# Side-chain replacements in a nanobody against a fibronectin type-III domain-containing protein

## The starting design

The starting design is a 115-residue nanobody modelled against a fibronectin type-III domain-containing protein from Actinomycetota.

Target sequence: MSHAAAPGGSSCTTTGATGCTITGLVNGTTYTVTVTATNTVGTSAPSDPSNPVTPSAPSPGPQPSAKKVQKPRDVRGKPPVRIKVAGTTVLTGRNALTNADQRIRTGVQVRIKGTRAQGEVRYYRIIRGPKGKVSIRTYGRPGLKVILVQSAPATDAYKPYRLRTVYVNGAKR

Starting nanobody: QVQLVESGGGLVQAGGSLRLSCAASGFTVSDFYMYWYRQAPGKEREWVAAIESDDDKTEYADSVKGRFTISRDNAKNTVYLQMNSLKPEDTAVYYCYVNIDGKYWGQGTQVTVSA

In silico complex, binder last:
């Protein structure tokens, strides 16, 4: 299916889809659009022209204010630079909310280097405490890869928050 | 909530192809290793393929190397398993899987390969 704007010859074509976007139009010029469909028999005659449309310059209306940066509201302490090979390491503090009042979700994936294991092994435990605190307990196995992702969804005023941290053999990478 | 929803299974003749999809929600598929497993009737669930976070390195079980391809589309938050040159031995329920401090499985999609 083809949609063609007149004047100027701009068009777009789809196969199976019900619509497409015509680009290359000149702001301030009035256009009408016609449609043709092609099958194994041939191409249809053009449709009747659409109601006239005059593209405008992107008005200030299509340029909303950029969304604000979302970040943890009250960060206490720094993220660890290393996870203990044996023992408990606090991965995130008790900062459960962003400056957009969104709950921070913390996902942790652990993999043992050199295995196809899905990271469920006896060598670690994830400990979730109050107000979003997350710790990892490790039991002496070297070669862990730990992926930590903290996130919160976008809001009307804020971009989504996301921070990904990777530890290999205990060290932050 | 982490959710995984598989689709694209079906009946196909040996030598045919299928593409499985795993739509993920509650996390971003590019952040974590993602996996495909399968389970034939009366057998244990077995690993099929994995795709690494960050650099898209892939790993495959020996039985599927060269025939199956795992991939992902970050814009759709979806993981795929392209299965080519299918054999009757590939008949199984296929599961998408992720372990993010807990095991999350999809509901599974049946793949049946007829001789």
């Amino acid at each position: 299916m083809s949609h063609a704007a007149a004047p100027g010859g701009s068009s777009c074509t789809t196969t199976g889809a019900t619509g497409c976007t015509i680009t290359g139009l000149v702001n301030g010029t009035t256009y009408t659009v016609t449609v043709t469909a092609t099958n194994t028999v041939g191409t249809s005659a053009p449709s009747d022209p659409s109601n006239p449309v005059t593209p405008s310059a992107p008005s200030p209306g299509p340029q909303p204010s950029a969304k604000k940066v979302q970040k943890p509201r009250d960060v206490r302490g720094k993220p660890p630079v290393r996870i203990k090979v044996a023992g408990t390491t606090v991965l995130t503090g008790r900062n459960a909310l962003t400056n957009a009042d969104q709950r921070i979700r913390t996902g942790v994936q652990v993999r043992i280097k050199g295995t196809r294991a899905q990271g469920e092994v006896r060598y670690y435990r994830i400990i979730r405490g109050p107000k979003g605190k997350v710790s990892i307990r490790t039991y002496g196995r070297p070669g862990l890869k730990v992926i930590l992702v903290q996130s919160a969804p976008a809001t009307d005023a804020y971009k989504p928050y996301r921070l990904r941290t990777v530890y290999v053999n205990g060290a932050k990478r | 909530q982490v959710q995984l929803v598989e689709s694209g299974g079906g009946l196909v003749q040996a030598g045919g192809s299928l593409r499985l999809s795993c739509a993920a929600s509650g996390f971003t598929v590019s952040d974590f290793y993602m996996y495909w497993y399968r389970q034939a009737p009366g057998k244990e669930r077995e690993w099929v393929a994995a795709i690494e976070s960050d650099d898209d390195k892939t790993e495959y079980a020996d039985s599927v190397k060269g025939r199956f391809t795992i991939s992902r589309d970050n814009a759709k938050n979806t993981v795929y398993l392209q299965m080519n040159s299918l054999k009757p031995e590939d008949t199984a329920v296929y599961y998408c899987y992720v372990n993010i401090d807990g095991k999350y499985w999809g509901q599974g999609t049946q793949v049946t390969v007829s001789a």

All structures and effects on binding described here come from computation, not experiment. Residues are numbered sequentially along each chain, rather than by an antibody scheme.

The nanobody sits on a face of strands rich in basic residues. In CDR1, F32 and Y33 lie against target Q109 and I147, while D31 forms a salt bridge with target R162. In CDR2, D54 and E59 pair with target R164 and R111, respectively. In CDR3, I100 rests on target G107, and D101 bonds backbone to backbone with target V108.

## D to K at position 31 and Y to W at position 33

With D to K at position 31 and Y to W at position 33, predicted affinity falls sharply. The model cannot place this variant with confidence. Before the change, D31 pairs with target R162 and Y33 hydrogen-bonds to target K145. Lysine would bring positive charge toward arginines, and tryptophan is bulkier and lacks the tyrosine hydroxyl, so either could be responsible. The starting design remains the running best.

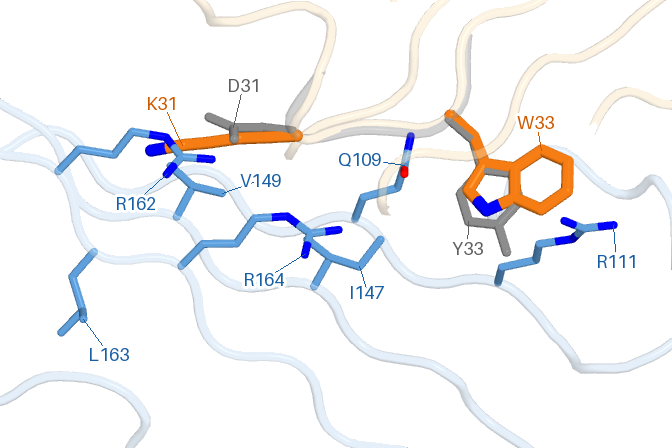
D to K at 31 and Y to W at 33, overlaid on the earlier pose near target Q109, R111, I147 and R162, with old side chains gray, new ones orange and target residues blue. Here and below, any dashes link polar atoms that lie close in one sampled model; the discussion ignores those that don't recur across predictions.

## N to T at position 99

Replacing N with T at position 99 is predicted to weaken binding. N99, in CDR3, packs against Q118 in a target loop, whereas threonine only grazes target V108, Q109 and Q118. The shorter, branched side chain may lack the necessary reach. Asparagine stays.

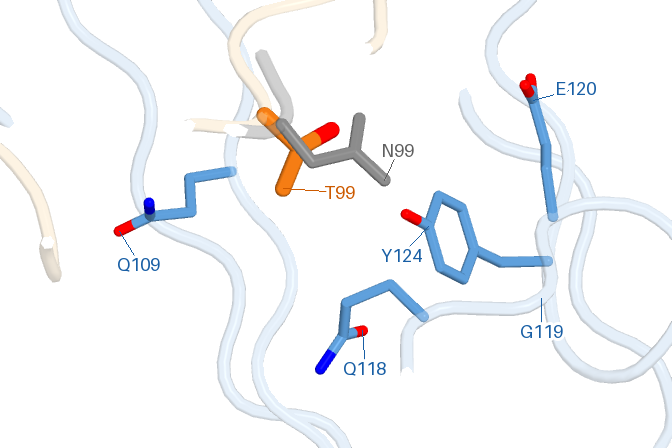
N to T at 99, with target Q109, Q118 and E120.

## V to N at position 98

V to N at position 98 makes the nanobody much less likely to bind, by the model. V98 only brushes target Q109, and the variant has no reliable pose, so the contacts do not explain the loss. Valine, which favors strands, may support the base of CDR3 in a way that polar asparagine cannot. It is retained.

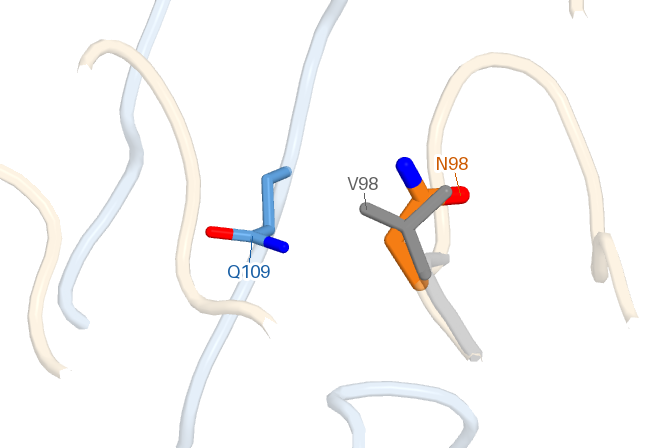
V to N at 98, superimposed on the earlier pose beside target Q109.

## G to A at position 26 and D to N at position 101

Combining G to A at position 26 with D to N at position 101 leaves predicted affinity about level. In CDR1, the backbone hydrogen bond from G26 to target R105 disappears. N101 keeps the backbone pairing with target V108, exchanges the salt bridge to target R128 for a hydrogen bond, and adds hydrogen bonds to the backbone of target T106 and V108. Neither replacement is carried forward.

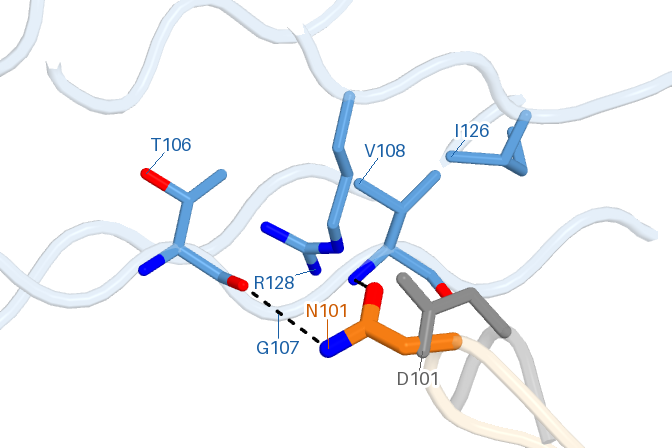
D to N at 101 in the double variant, with target T106, V108 and R128.

## D to N at position 101

On its own, D to N at position 101 also makes little difference to predicted binding. The amide again hydrogen-bonds to target R128 and the backbone of target T106 and V108, perhaps offsetting the lost charge pair. Comparison with the previous step suggests that alanine at binder position 26 is roughly neutral too. The running best is unchanged.

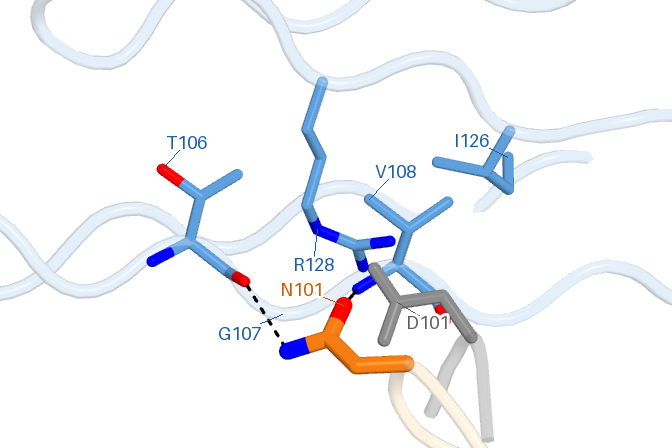
D to N at 101 alone, with target T106, G107, V108 and R128.

## I to F at position 100

Predicted affinity rises substantially with I to F at position 100. Isoleucine packs only against target G107. Phenylalanine lies against both target R105 and G107, and its backbone hydrogen-bonds to the backbone of target V108 and to target R128. Glycine leaves an open patch on a strand, and a flat ring may cover it well while letting the main chains meet. This variant becomes the running best.

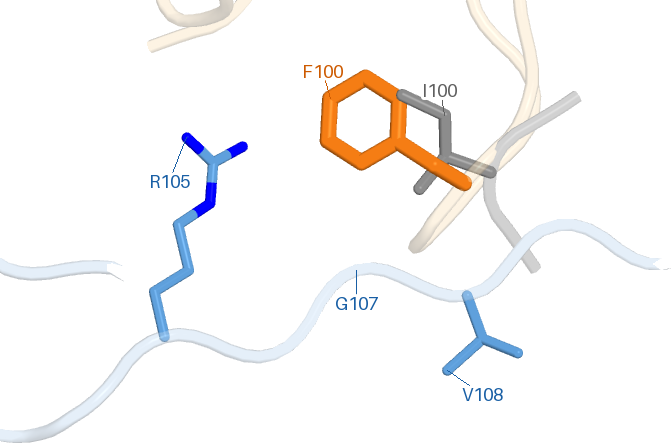
I to F at 100, with target R105, G107 and V108.

## S to P at position 53

S to P at position 53 is predicted to weaken binding of the F100 design. S53, in CDR2, hydrogen-bonds to target R164, whereas proline has no hydroxyl and packs against target I147 instead. In these surroundings, the nonpolar contact apparently does not repay the lost bond or the stiffer backbone. The replacement is set aside.

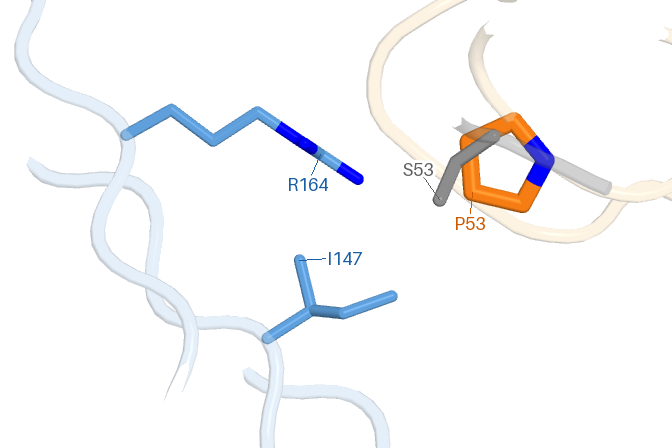
S to P at 53, with target I147 and R164.

## Y to N at position 97 and F to L at position 100

Together, Y to N at position 97 and F to L at position 100 cause a steep fall in predicted affinity. The pose shifts. N97 hydrogen-bonds to target Q118, where tyrosine has no stable contact, but L100 loses the packing and backbone bonds of phenylalanine and only skims target V108 and Q109. Binder D101 takes over the V108 backbone pairing, while binder G26 and D101 both release target R105. Loss of either ring could contribute, and both are kept.

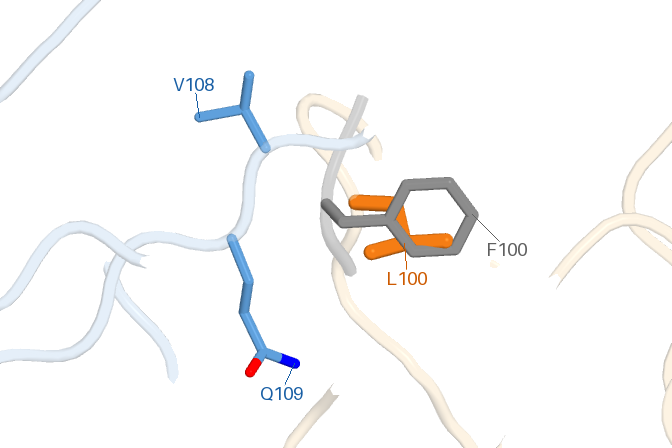
F to L at 100 near target V108 and Q109, with the earlier binder overlaid on the new pose.

## D to F at position 31

The model makes binding far less likely after D to F at position 31. Aspartate forms a salt bridge with target R162, packs against target V149 and R164, and bonds to R164 through its backbone. Phenylalanine only leans on target S151 and R162, and neighboring binder F32 loses its packing against target G107 and I147. A small acid seems to suit these arginines and help seat CDR1, which also fits the earlier lysine-containing variant. D31 stays.

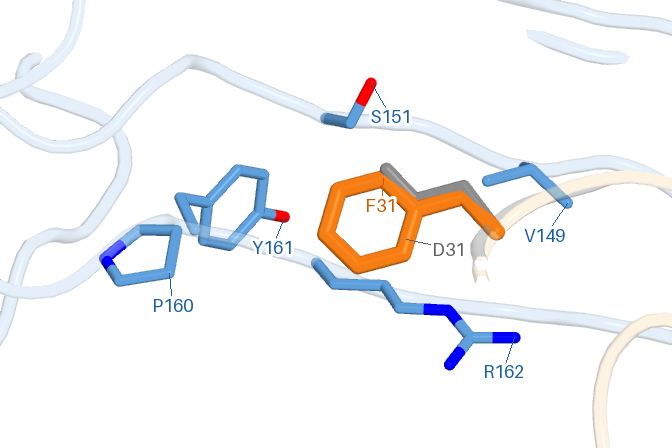
D to F at 31 near target V149, S151 and R162, with the earlier binder overlaid on the new pose.

## F to W at position 32 and E to D at position 52

F to W at position 32, made with E to D at position 52, is predicted to strengthen binding. W32 keeps the phenylalanine contacts with target G107, Q109, I147 and V149 and extends to target V108. D52 preserves the salt bridge to target K145 with a shorter side chain. Backbone hydrogen bonds from binder G26 to target R105 and from binder N99 to target Q109 are lost. Broader ring coverage or a less flexible charge pair could explain the gain, but neither is tested alone. Both enter the running best.

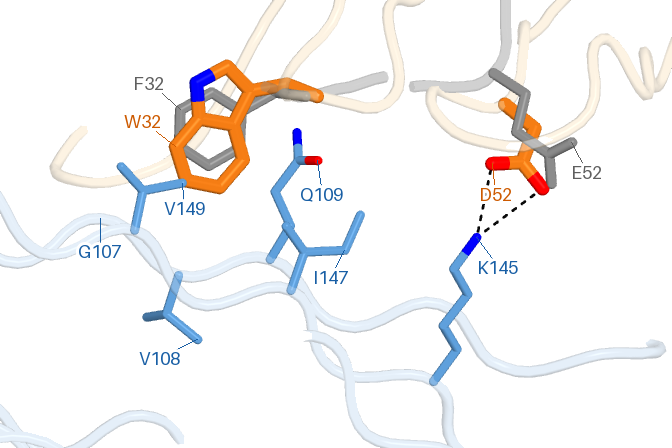
F to W at 32 and E to D at 52, with target G107, V108, Q109, K145, I147 and V149.

## F to Y at position 100

With F to Y at position 100, predicted affinity drops markedly. Tyrosine keeps the backbone bonds to target V108 and R128 but no longer packs against target G107, and a salt bridge gained between binder D101 and target R128 does not compensate. The added hydroxyl may keep the ring from settling on the strand. Phenylalanine remains.

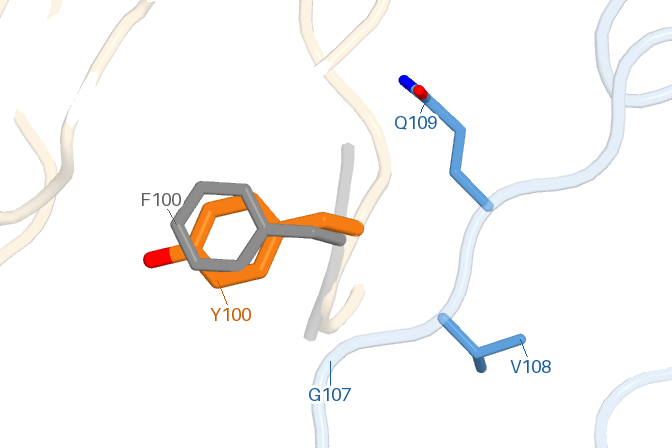
F to Y at 100, with target G107, V108 and Q109.

## F to W at position 100

Replacing F with W at position 100 lowers predicted affinity, though less than tyrosine does. Tryptophan retains the packing on target G107 and the backbone bonds to target V108 and R128, and binder D101 again pairs with R128. These contacts do not account for the decline, although the larger ring may fit less comfortably. The running best stands.

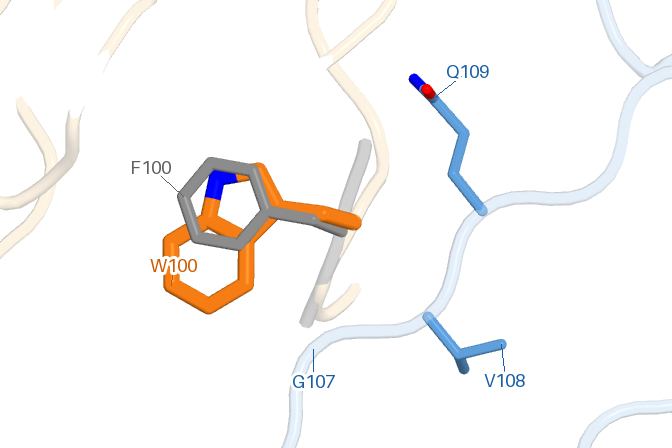
F to W at 100, with target G107, V108 and Q109.

## D to Q at position 52 and F to Y at position 100

D to Q at position 52 with F to Y at position 100 is predicted to weaken binding greatly. Neutral Q52 gives up the salt bridge and hardly reaches target K145. Y100 keeps its backbone pairing with target V108 but loses target G107 and R128, the latter pairing with binder D101 instead. Because tyrosine alone already causes a large predicted loss, the cost of glutamine is uncertain. Neither is adopted.

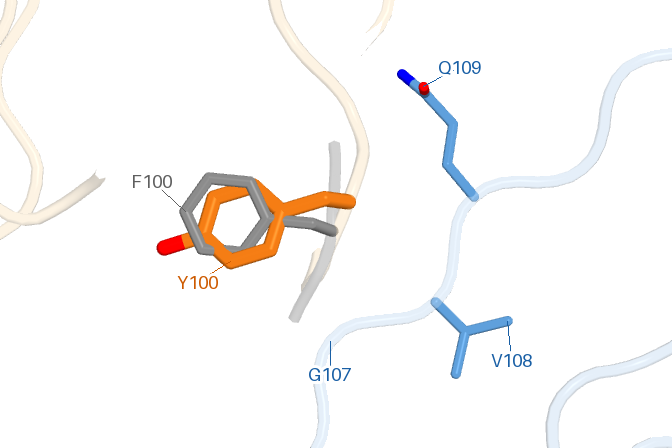
F to Y at 100 in the double variant, with target G107, V108 and Q109.

## D to H at position 55

After D to H at position 55, the nanobody is less likely to bind, by the model. Neither side chain at this CDR2 position makes a lasting target contact. Elsewhere, binder K65 comes close to the like-charged target R116. That repulsion, or the removal of negative charge near a basic surface, may explain the result. Aspartate is kept.

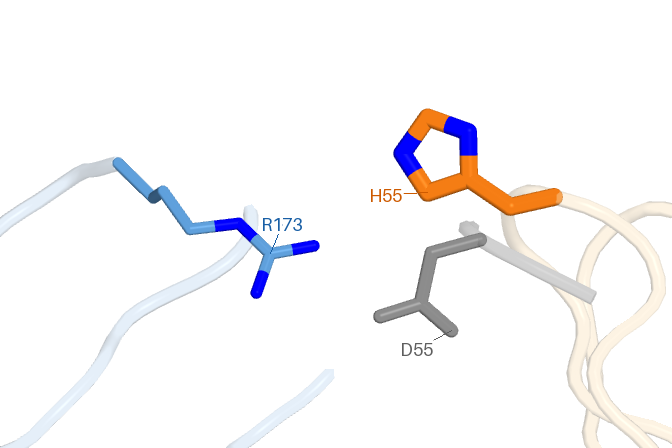
D to H at 55, with target R173.

## F to E at position 100

Predicted affinity falls a long way with F to E at position 100. Glutamate forms a salt bridge with target R105 and maintains the backbone pairing with target V108, but loses the packing on target G107 and the backbone bond to target R128. Even on this basic target, a charge pair seems a poor substitute for a well-fitted nonpolar ring. F100 is retained.

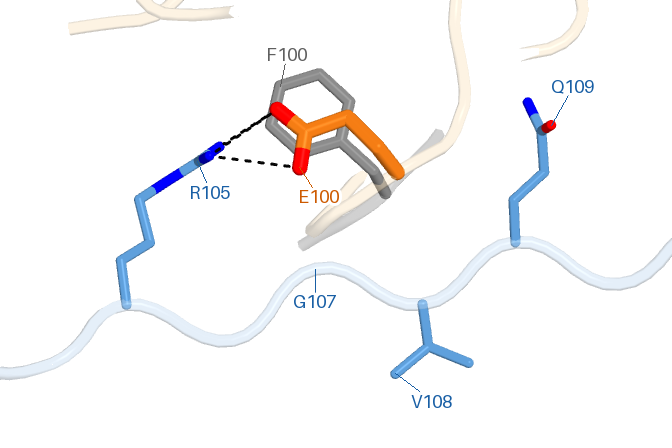
F to E at 100, with target R105, G107, V108 and Q109.

## D to Y at position 54

A change from D to Y at position 54 is predicted to weaken binding. D54 bridges target K145 and R164, whereas tyrosine merely packs against R164. Binder D31 also loses its packing on that arginine, although binder N99 regains a backbone bond to target Q109. A carboxylate appears better suited to lie between these positive side chains, and D54 stays.

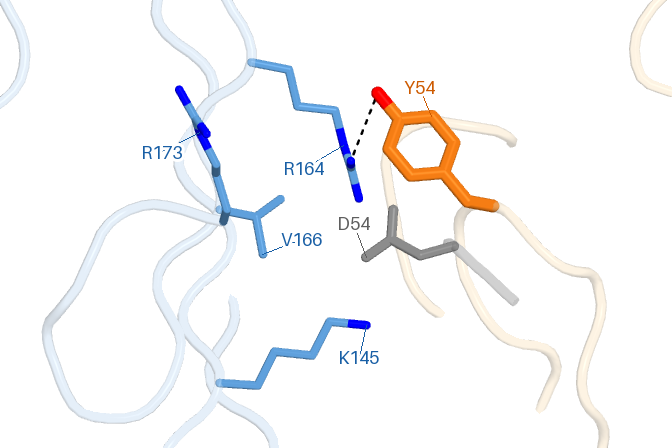
D to Y at 54, with target K145, R164 and V166.

## N to Q at position 99

N to Q at position 99 leaves the predicted strength of binding essentially unchanged. In the running best, N99 hydrogen-bonds to target Q109, and glutamine engages the same residue through its backbone. Either amide seems acceptable here, in contrast to the earlier threonine. Asparagine is carried forward.

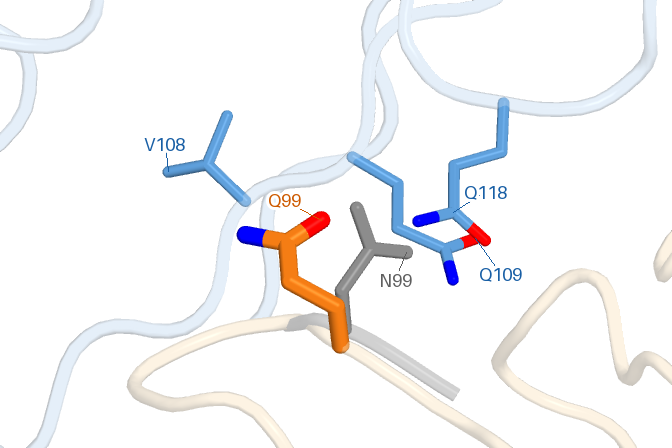
N to Q at 99, with target V108, Q109 and Q118.

## S to P at position 53

Applied to the design bearing W32 and D52, S to P at position 53 raises predicted affinity. As before, a hydrogen bond to target R164 gives way to packing on target I147, so these contacts do not explain the reversal. The adjacent binder D52, or binder W32, which also touches target I147, may let the rigid proline fit better. This variant becomes the running best.

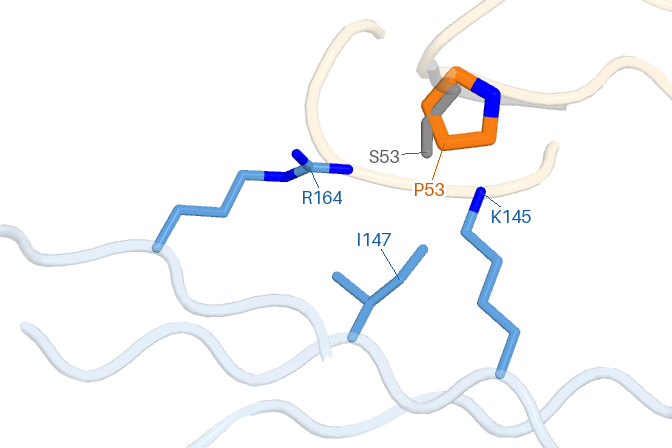
S to P at 53, with target K145, I147 and R164.

## The final design

The best design overall carries F to W at position 32, E to D at position 52, S to P at position 53 and I to F at position 100. Its predicted affinity is far above that of the starting design, and its interface is modelled with confidence.

Final nanobody: QVQLVESGGGLVQAGGSLRLSCAASGFTVSDWYMYWYRQAPGKEREWVAAIDPDDDKTEYADSVKGRFTISRDNAKNTVYLQMNSLKPEDTAVYYCYVNFDGKYWGQGTQVTVSA

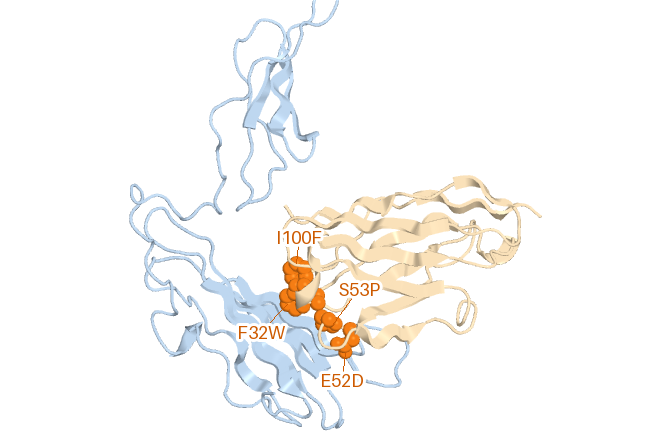
The final complex, with the target pale blue, the binder pale orange and side chains that differ from the start as orange spheres.

## What this target wants from a binder

The predictions favor aromatic packing on the target's strands, bordered by acidic side chains. Binder position 100 does best with phenylalanine, covering target G107 while its backbone pairs with target V108. Binder W32 spans target G107 to Q109, I147 and V149, and binder Y33 lies against target R111, K145 and I147. Around these rings, binder D31 pairs with target R162 and R164, D52 with target K145, D54 with target K145 and R164, and E59 with target R111. Proline at binder position 53 is favored only in the design that already has W32 and D52.

Binder position 99 accepts either amide, and position 101 tolerates asparagine in the starting design. The predictions disfavor aromatic rings in place of binder D31 or D54, threonine at 99, and isoleucine, tyrosine, tryptophan or glutamate at 100. They also favor keeping binder V98 and D55, even though these residues make little or no direct contact with the target.